The target is a phage tail protein from Selenomonas.

Target sequence: MDTWTTYEDACKHVGEMMETLKERLEYVSKPLEQMECLYAKGVTKVCRPDAAGRKKRCRVGMKYQWKTELSTADAEQIWGAFQRFFAETPFSNIERMENNEELGRYTFTAVDAIGDEISCNIYLPNEWNIPQICLTAFVASRYRAADDTEAS

Starting minibinder sequence: MKSKKEKHEIRASNLKFQLKDSLLDPDLEIEVYYDEEKKEFVAKITKDGKVIIIKSDKDYKKLLEKVLQ

Predicted complex (target, then binder):
């Protein structure tokens, strides 16, 4: 039985992973260590009836954001830390989307089997971007604890 | 060398991605384009089939600020 089968447990688990990952990125990247990190959670909470219309399933987003200028070397260093963080976690689908890197945009994602996603988007300083890095998580849709008849 | 139209498309695309990151709502439909007649960038955000935000500005970075206010 999975200890994070409910919406509430998944939020806690993913939130703890996000905080740890934030701290690790700040440890390896001086521009991040030196910049105030802005945090947002819950603005994207959505709860909808399931297919039978009787129970509600919820999902939520959360984000850490640093408004700082990074270099290509910083982006590669953060990619390395991102890969190492998820290497022995249930987030086994780890990808880097390279098709926008010529535009100074780096995107790293880690996805688990149920569809929880943690991503990192880096926008380098150039004529198209507003420089920043966002660490974002989306907790995949799950029943609330109150609606989960098999919650343990 | 990129044309003027191509540069506007790149700016619109990048603004769309930055808005998606900033708004944190996967149910939002975000459209960003350049209006050639008005010479402005336009951001249109739809939720549940209803337009909830529509803003424009000649400066796409100022447009980002307007949408996130």
């Amino acid at each position: 039985m999975d200890t994070w089968t409910t919406y509430e447990d998944a939020c806690k688990h993913v939130g703890e992973m996000m905080e740890t990952l934030k701290e690790r990125l700040e440890y390896v990247s001086k521009p991040l260590e030196q910049m105030e990190c802005l945090y947002a959670k819950g603005v994207t909470k959505v709860c909808r009836p399931d297919a039978a219309g009787r129970k509600k399933r919820c999902r939520v987003g959360m984000k850490y954001q640093w408004k700082t200028e990074l270099s290509t070397a910083d982006a590669e260093q953060i990619w390395g830390a991102f890969q190492r963080f998820f290497a022995e976690t249930p987030f086994s689908n780890i990808e880097r989307m390279e098709n926008n890197e010529e535009l100074g945009r780096y995107t790293f994602t880690a996805v688990d089997a149920i569809g929880d996603e943690i991503s990192c988007n880096i926008y380098l300083p150039n004529e198209w971007n507003i420089p920043q890095i966002c660490l974002t998580a989306f907790v995949a849709s799950r029943y609330r604890a109150a609606d989960d008849t098999e919650a343990s | 060398m990129k044309s003027k139209k191509e540069k506007h498309e790149i700016r619109a695309s990048n603004l769309k991605f930055q808005l998606k990151d900033s708004l944190l709502d996967p149910d939002l439909e975000i459209e960003v384009y350049y209006d050639e007649e008005k010479k402005e960038f336009v951001a249109k955000i739809t939720k549940d089939g209803k337009v909830i935000i529509i803003k424009s500005d000649k400066d796409y970075k100022k447009l980002l600020e307007k949408v996130l206010q």

Nothing here is measured in a lab: the structures and the effect of each substitution are all computed predictions.

What does Y60F do in the binder's second helix, where Y60 rests against target W128 and hydrogen-bonds to the backbone of target E127? Predicted binding is about the same, and the starting design remains the current lead. F60 keeps the contact with W128 but has no hydroxyl for the hydrogen bond, which suggests that this bond adds little.

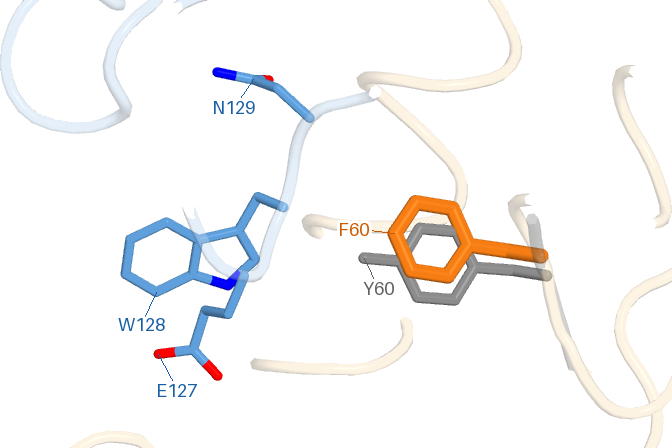
Y60F beside target E127, W128 and N129, with the old side chain in gray, the new one in orange and target residues in blue. Throughout, dashed lines are the polar contacts of just the one model drawn; the discussion ignores those that don't recur across predictions.

In the binder's first helix, N14 hydrogen-bonds to target R105 and N129, so how does N14S fare? The model finds no real difference, and the mutant is set aside. S14 still bonds to N129 and reaches the backbone of target W128, while binder Q18 gains a bond to target Q132. One polar arrangement seems to stand in for another.

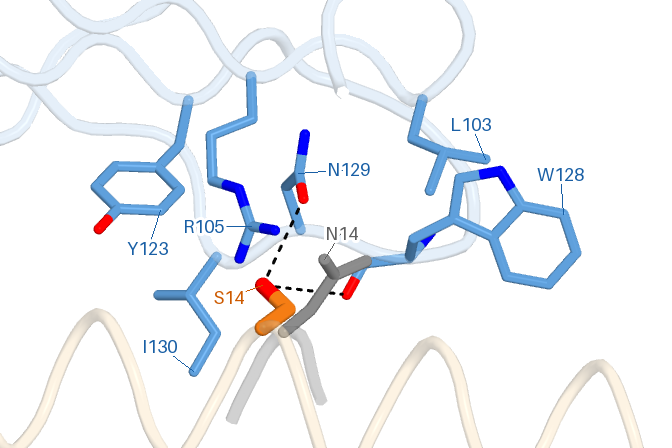
N14S among target R105, Y123, W128 and N129.

What happens when D21V and L24V come together? Binder D21, in the first helix, hydrogen-bonds to target N121 and Y123 and touches C134. Binder L24, in the following loop, lies against target V43, T44, M62, K63 and T136. The mutant is a poorer predicted binder and is dropped. The model cannot place it reliably, so its contacts are unknown. Valine cannot make the side-chain hydrogen bonds of aspartate, a plausible cost, but either substitution could be responsible.

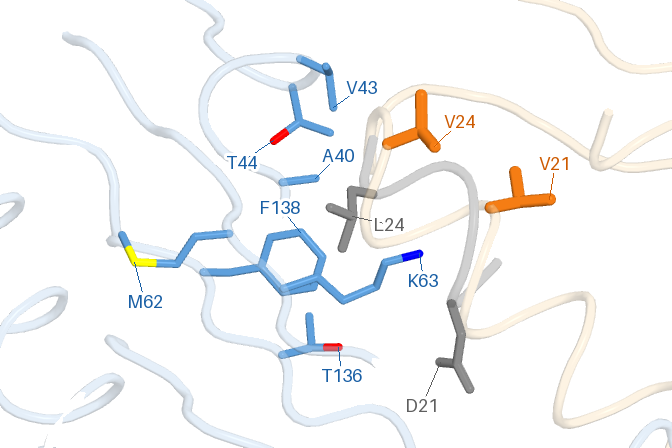
D21V and L24V laid onto the earlier design's pose, near target V43, T44, M62, K63 and T136.

Binder L64, in the second helix, leans on target I130, so what comes of L64Y? Predicted binding is stronger, and this mutant becomes the current lead. Y64 still meets I130 and adds hydrogen bonds to target Q65 and Q132. Tyrosine probably suits this spot because its ring covers a nonpolar side chain while its hydroxyl reaches the amides nearby.

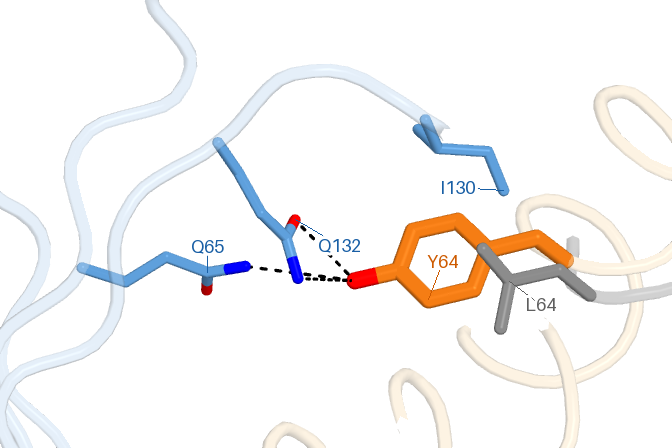
L64Y with target Q65, I130 and Q132.

How does the first helix take S22V, given that binder S22 has a backbone hydrogen bond with target K63? The result is a predicted gain, and V22 joins Y64 in the current lead. The valine only grazes target K63, Q65, Q132 and C134, while binder D21 gains packing against target Y123. A subtle change in how the helix sits may help, but such light contacts do not clearly explain the gain.

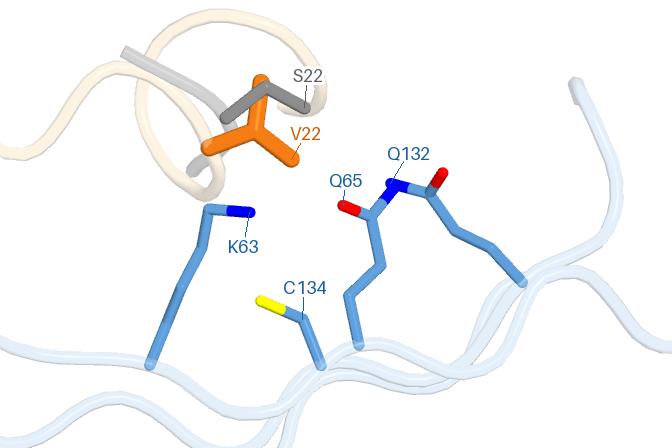
S22V near target K63, Q65, Q132 and C134.

What about pairing L24I with Y60F? In the current lead, binder L24 touches target A40, K41, G42, G61, M62 and K63, and binder Y60 still touches target W128 and bonds to the E127 backbone. The mutant is more likely to bind, by the model, and both substitutions are carried forward. I24 sits on target G61, M62 and K63, and F60 spreads across target W128, N129 and I130. Y60F alone is neutral, which hints that the branched isoleucine fits this strand well, but that result comes from an earlier design, so the credit stays with the pair.

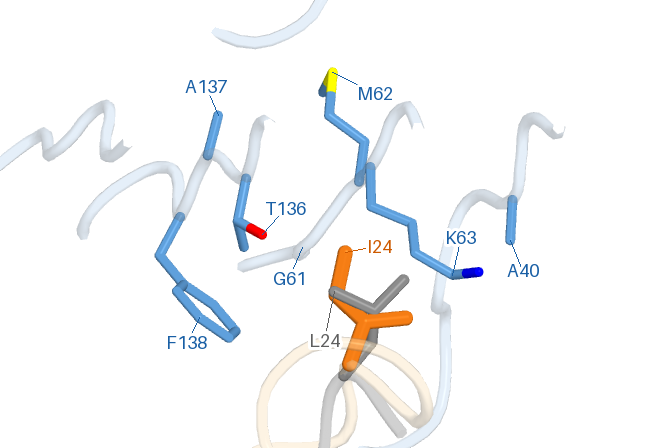
L24I against target A40, G61, M62 and K63.

Binder S13, in the first helix, has no lasting contact with the target, so does S13D matter? Predicted binding is essentially unchanged, and the current lead keeps its serine. D13 just brushes target R105, apparently too loosely for the opposite charges to form a useful salt bridge.

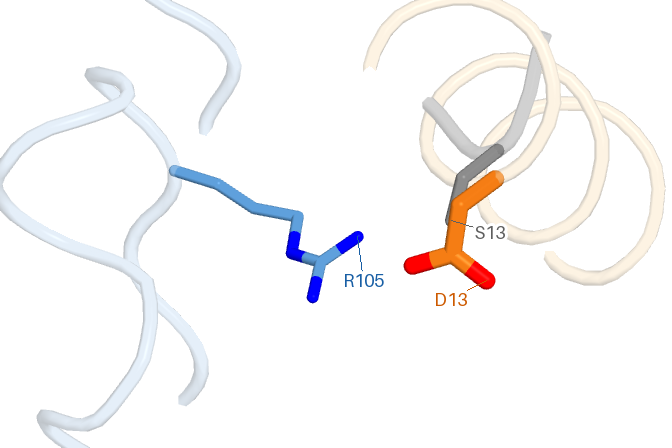
S13D beside target R105.

What follows from reversing a charge with K47E, on the binder's second strand, where K47 makes no consistent target contact? There is neither a predicted gain nor a loss, so the current lead stands. E47 finds no partner either, probably because it lies outside the interface.

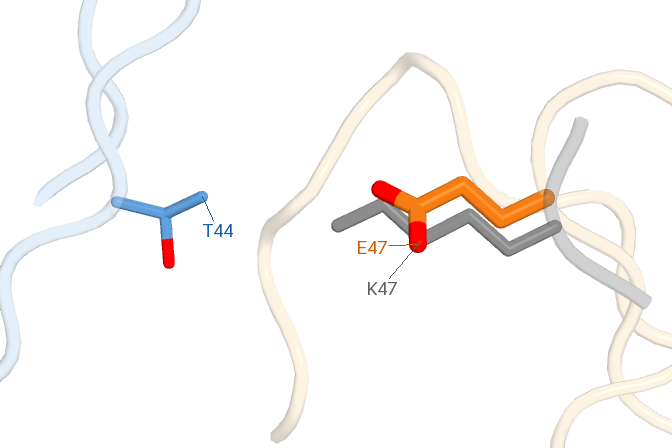
K47E with target T44.

Near the binder's N terminus, loop residue S3 stays clear of the target, so what does S3T bring? The mutant is about as likely to bind, by the model, and is not kept. T3 also stays clear, so its extra methyl group presumably has nothing to press against.

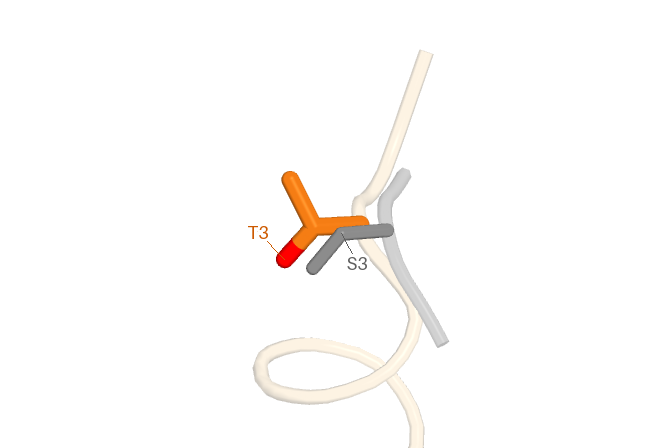
S3T, with no target residue close enough to be drawn.

How does I24A play out, where binder I24 lies along target G61, M62 and K63? Predicted binding is weaker, and isoleucine stays. A24 makes only faint contact with target V60 and G61, and binder Y64 loses its bond to target Q65. Binder D25 gains a salt bridge with target K45 and binder P26 meets target V60, but these apparently cannot replace the packing of a larger side chain.

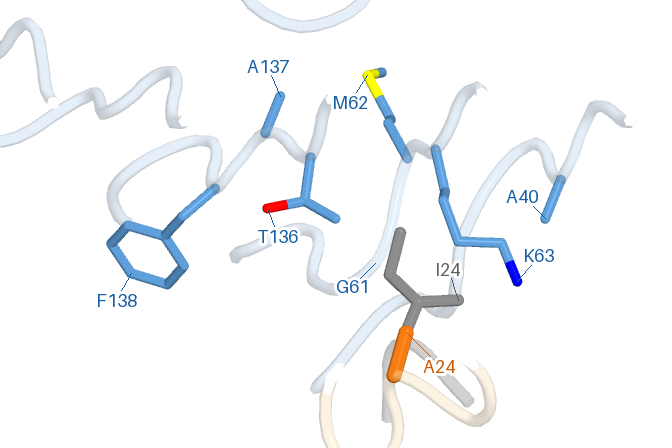
I24A facing target G61, M62, K63 and F138.

What is the effect of F17V together with Y64F? Binder F17, in the first helix, lies against target R105, while binder Y64 touches target I130 and bonds to Q65 and Q132. The predicted loss is large, and neither substitution is kept. V17 still touches R105 and F64 still touches I130, but the bonds to the glutamines are gone. Binder I10 also leaves target L103, and binder N14 loses its bonds to target W128 and N129. The missing hydroxyl is a reasonable suspect given L64Y, though the smaller residue at 17 may also unsettle the first helix.

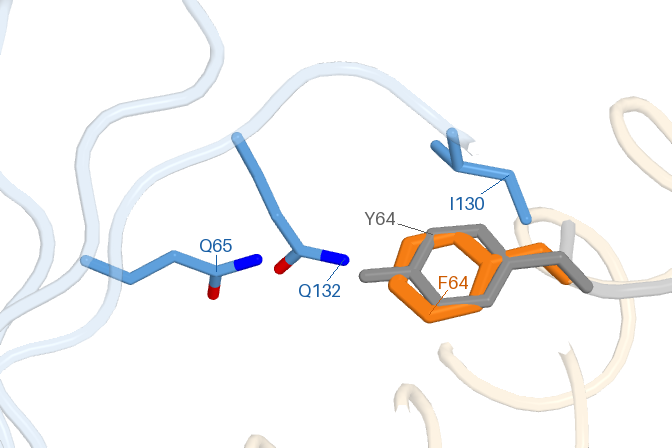
Y64F with target Q65, I130 and Q132.

Does K47I, a nonpolar replacement for the binder lysine that has no regular target partner, make a difference? Predicted binding holds level, and the current lead is unchanged. I47 does not engage the target any more than lysine or glutamate does, which suggests that the interface is indifferent to the chemistry here.

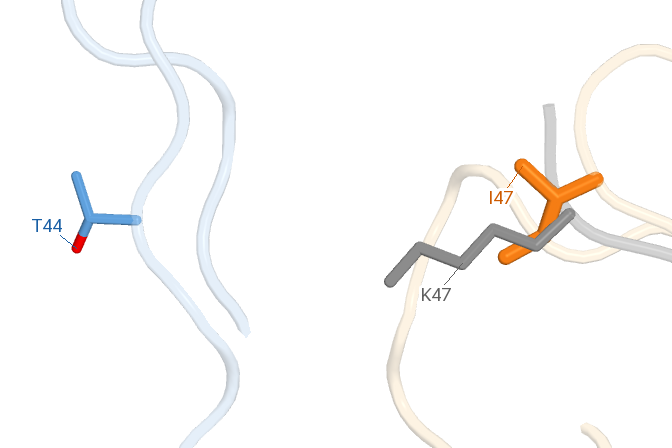
K47I with target T44.

What if V22L and I24L are made together? In the current lead, binder V22 has a backbone hydrogen bond with target K63, and binder I24 rests on target G61, M62 and K63. This mutant is a poorer predicted binder and is discarded. L22 keeps the bond and reaches target Q65. L24 keeps the strand contacts and adds target T136 and a backbone hydrogen bond with target T44, while binder F60 slips off target N129. Extra contacts evidently need not mean a better fit, and they do not reveal which leucine is costly.

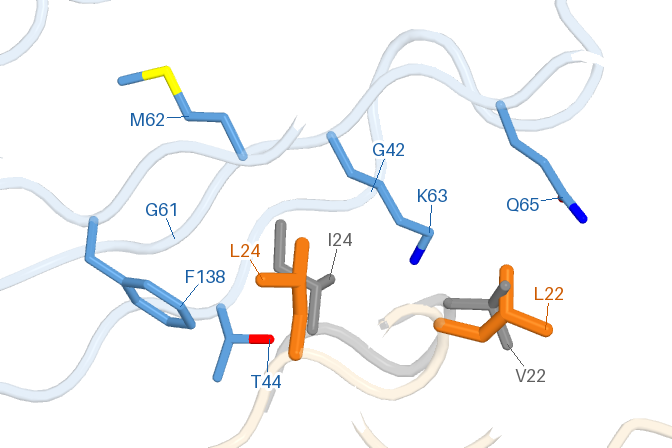
V22L and I24L among target T44, G61, M62, K63 and Q65.

Where does I24G lead, putting glycine in place of the binder isoleucine that covers target G61, M62 and K63? Predicted binding is far weaker, and the current lead keeps I24. G24 only skims target V60 and G61. Binder D25 and P26 find target K45 and V60, as they do with alanine, but binder D21 leaves target C134, binder Y64 loses its bond to target Q65, and binder K47 comes close to the like charge of K45. Glycine probably costs both the packing and some of the loop's stiffness.

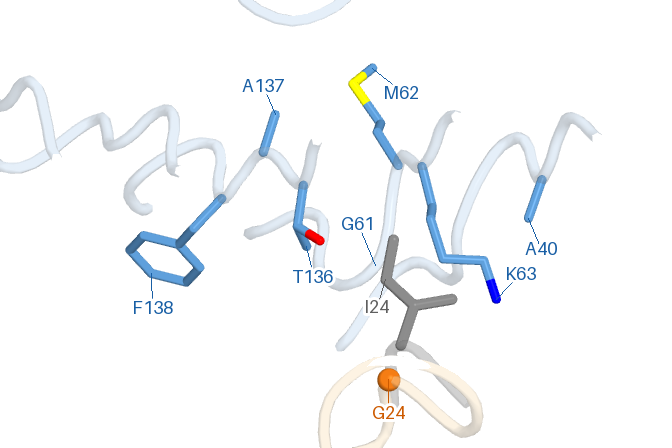
I24G facing target G61, M62, K63 and F138.

How does I24L fare with D25S, which replaces a binder loop aspartate resting on target T44 as well as the isoleucine on target G61, M62 and K63? The model gives a predicted loss, so the current lead stays. L24 again forms a backbone bond with target T44 and extends to target T136 and F138, while S25 hardly reaches T44 or F138. Binder F60 loses target N129, and binder Y64 loses its bond to target Q65. Both double mutants that restore L24 do worse, which points toward a preference for isoleucine, although neither isolates it.

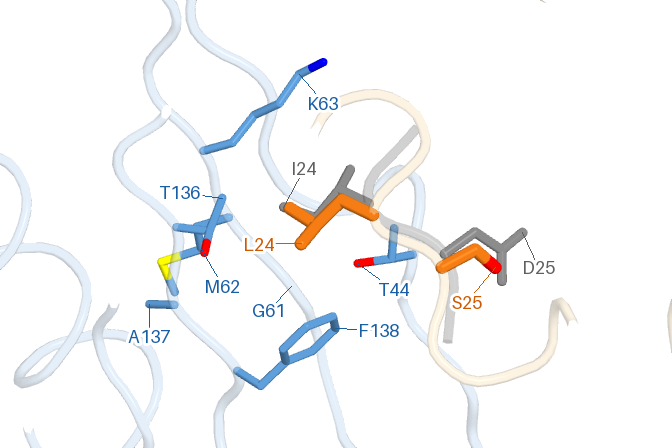
I24L and D25S among target T44, G61, M62, K63 and F138.

What does D25T do on its own, at the binder aspartate that touches target T44? The mutant is far less likely to bind, by the model, and is dropped. No dependable placement on the target emerges, so there are no contacts to explain the result. Threonine may bend the loop differently, or the negative charge may matter near target K45.

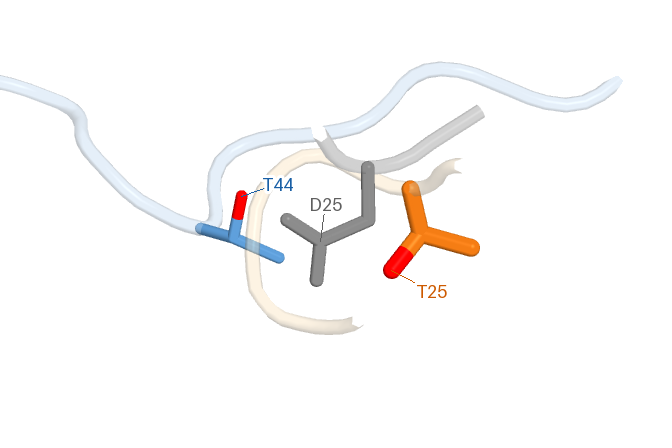
D25T laid onto the earlier design's pose, beside target T44.

Binder I10, in the first helix, sits against target L103 and W128, so what comes of I10K? The outcome is a large predicted loss, and isoleucine is retained. K10 still meets W128 but no longer L103, and binder K2 also loses its contact with W128. A charged side chain is probably a poor match for this nonpolar patch.

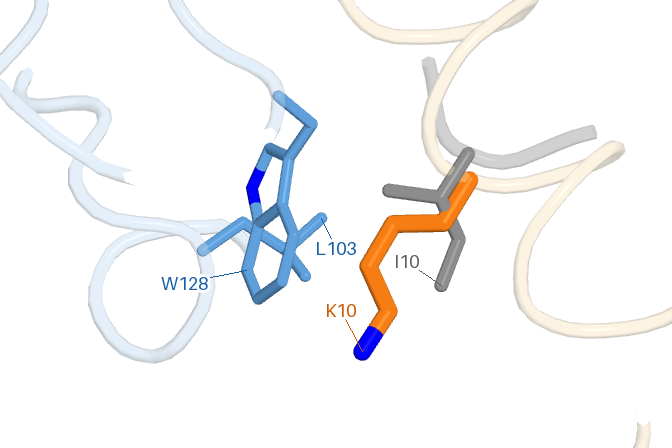
I10K with target L103 and W128.

How does the binder respond to N14G, when N14 in the current lead touches target W128 and hydrogen-bonds to its backbone and to target N129? The mutant is a better predicted binder and becomes the current lead. G14 has only a glancing contact with target R105, while binder I10 gains a backbone hydrogen bond to that arginine and binder F17 stops resting on it. Removing the side chain may give R105 a path to the helix backbone that even serine does not open, though serine's neutral result comes from an earlier design.

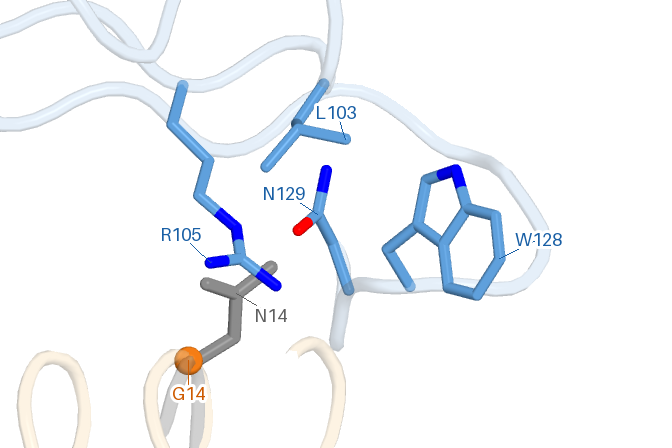
N14G among target L103, R105, W128 and N129.

That mutant is the best design overall. It carries N14G, S22V, L24I, Y60F and L64Y, its interface is modelled with confidence, and its predicted binding is far stronger than that of the starting design.

Final minibinder sequence: MKSKKEKHEIRASGLKFQLKDVLIDPDLEIEVYYDEEKKEFVAKITKDGKVIIIKSDKDFKKLYEKVLQ

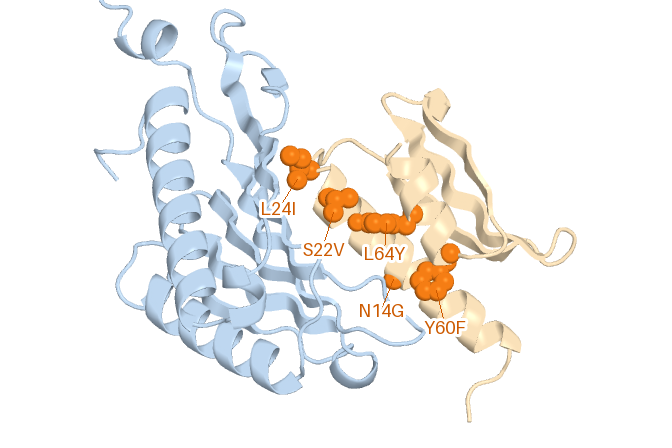
The whole final complex, with the target in pale blue, the binder in pale orange and the side chains that differ from the start as orange spheres.

The predictions favor a binder that covers target L103, W128 and I130 with nonpolar side chains: isoleucine at binder position 10, an aromatic ring at 60, and tyrosine at 64, whose hydroxyl also reaches target Q132. Along target G61, M62 and K63 they favor isoleucine at binder position 24, with valine nearby at 22. Beside target R105, glycine at 14 is preferred to asparagine. Polar contacts surround this packing: binder R11 pairs with target E127, binder Q18 bonds to the backbone of target I130, binder D21 bonds to target N121 and Y123, and binder D27 pairs with target R59, though none of these is tested alone.

The model disfavors lysine at binder position 10, alanine or glycine at 24, and threonine in place of the aspartate at 25. It also disfavors D21V with L24V, F17V with Y64F, and I24L with either V22L or D25S, each known only as a pair. Binder positions 3, 13 and 47 accept the substitutions tried with little change in predicted binding.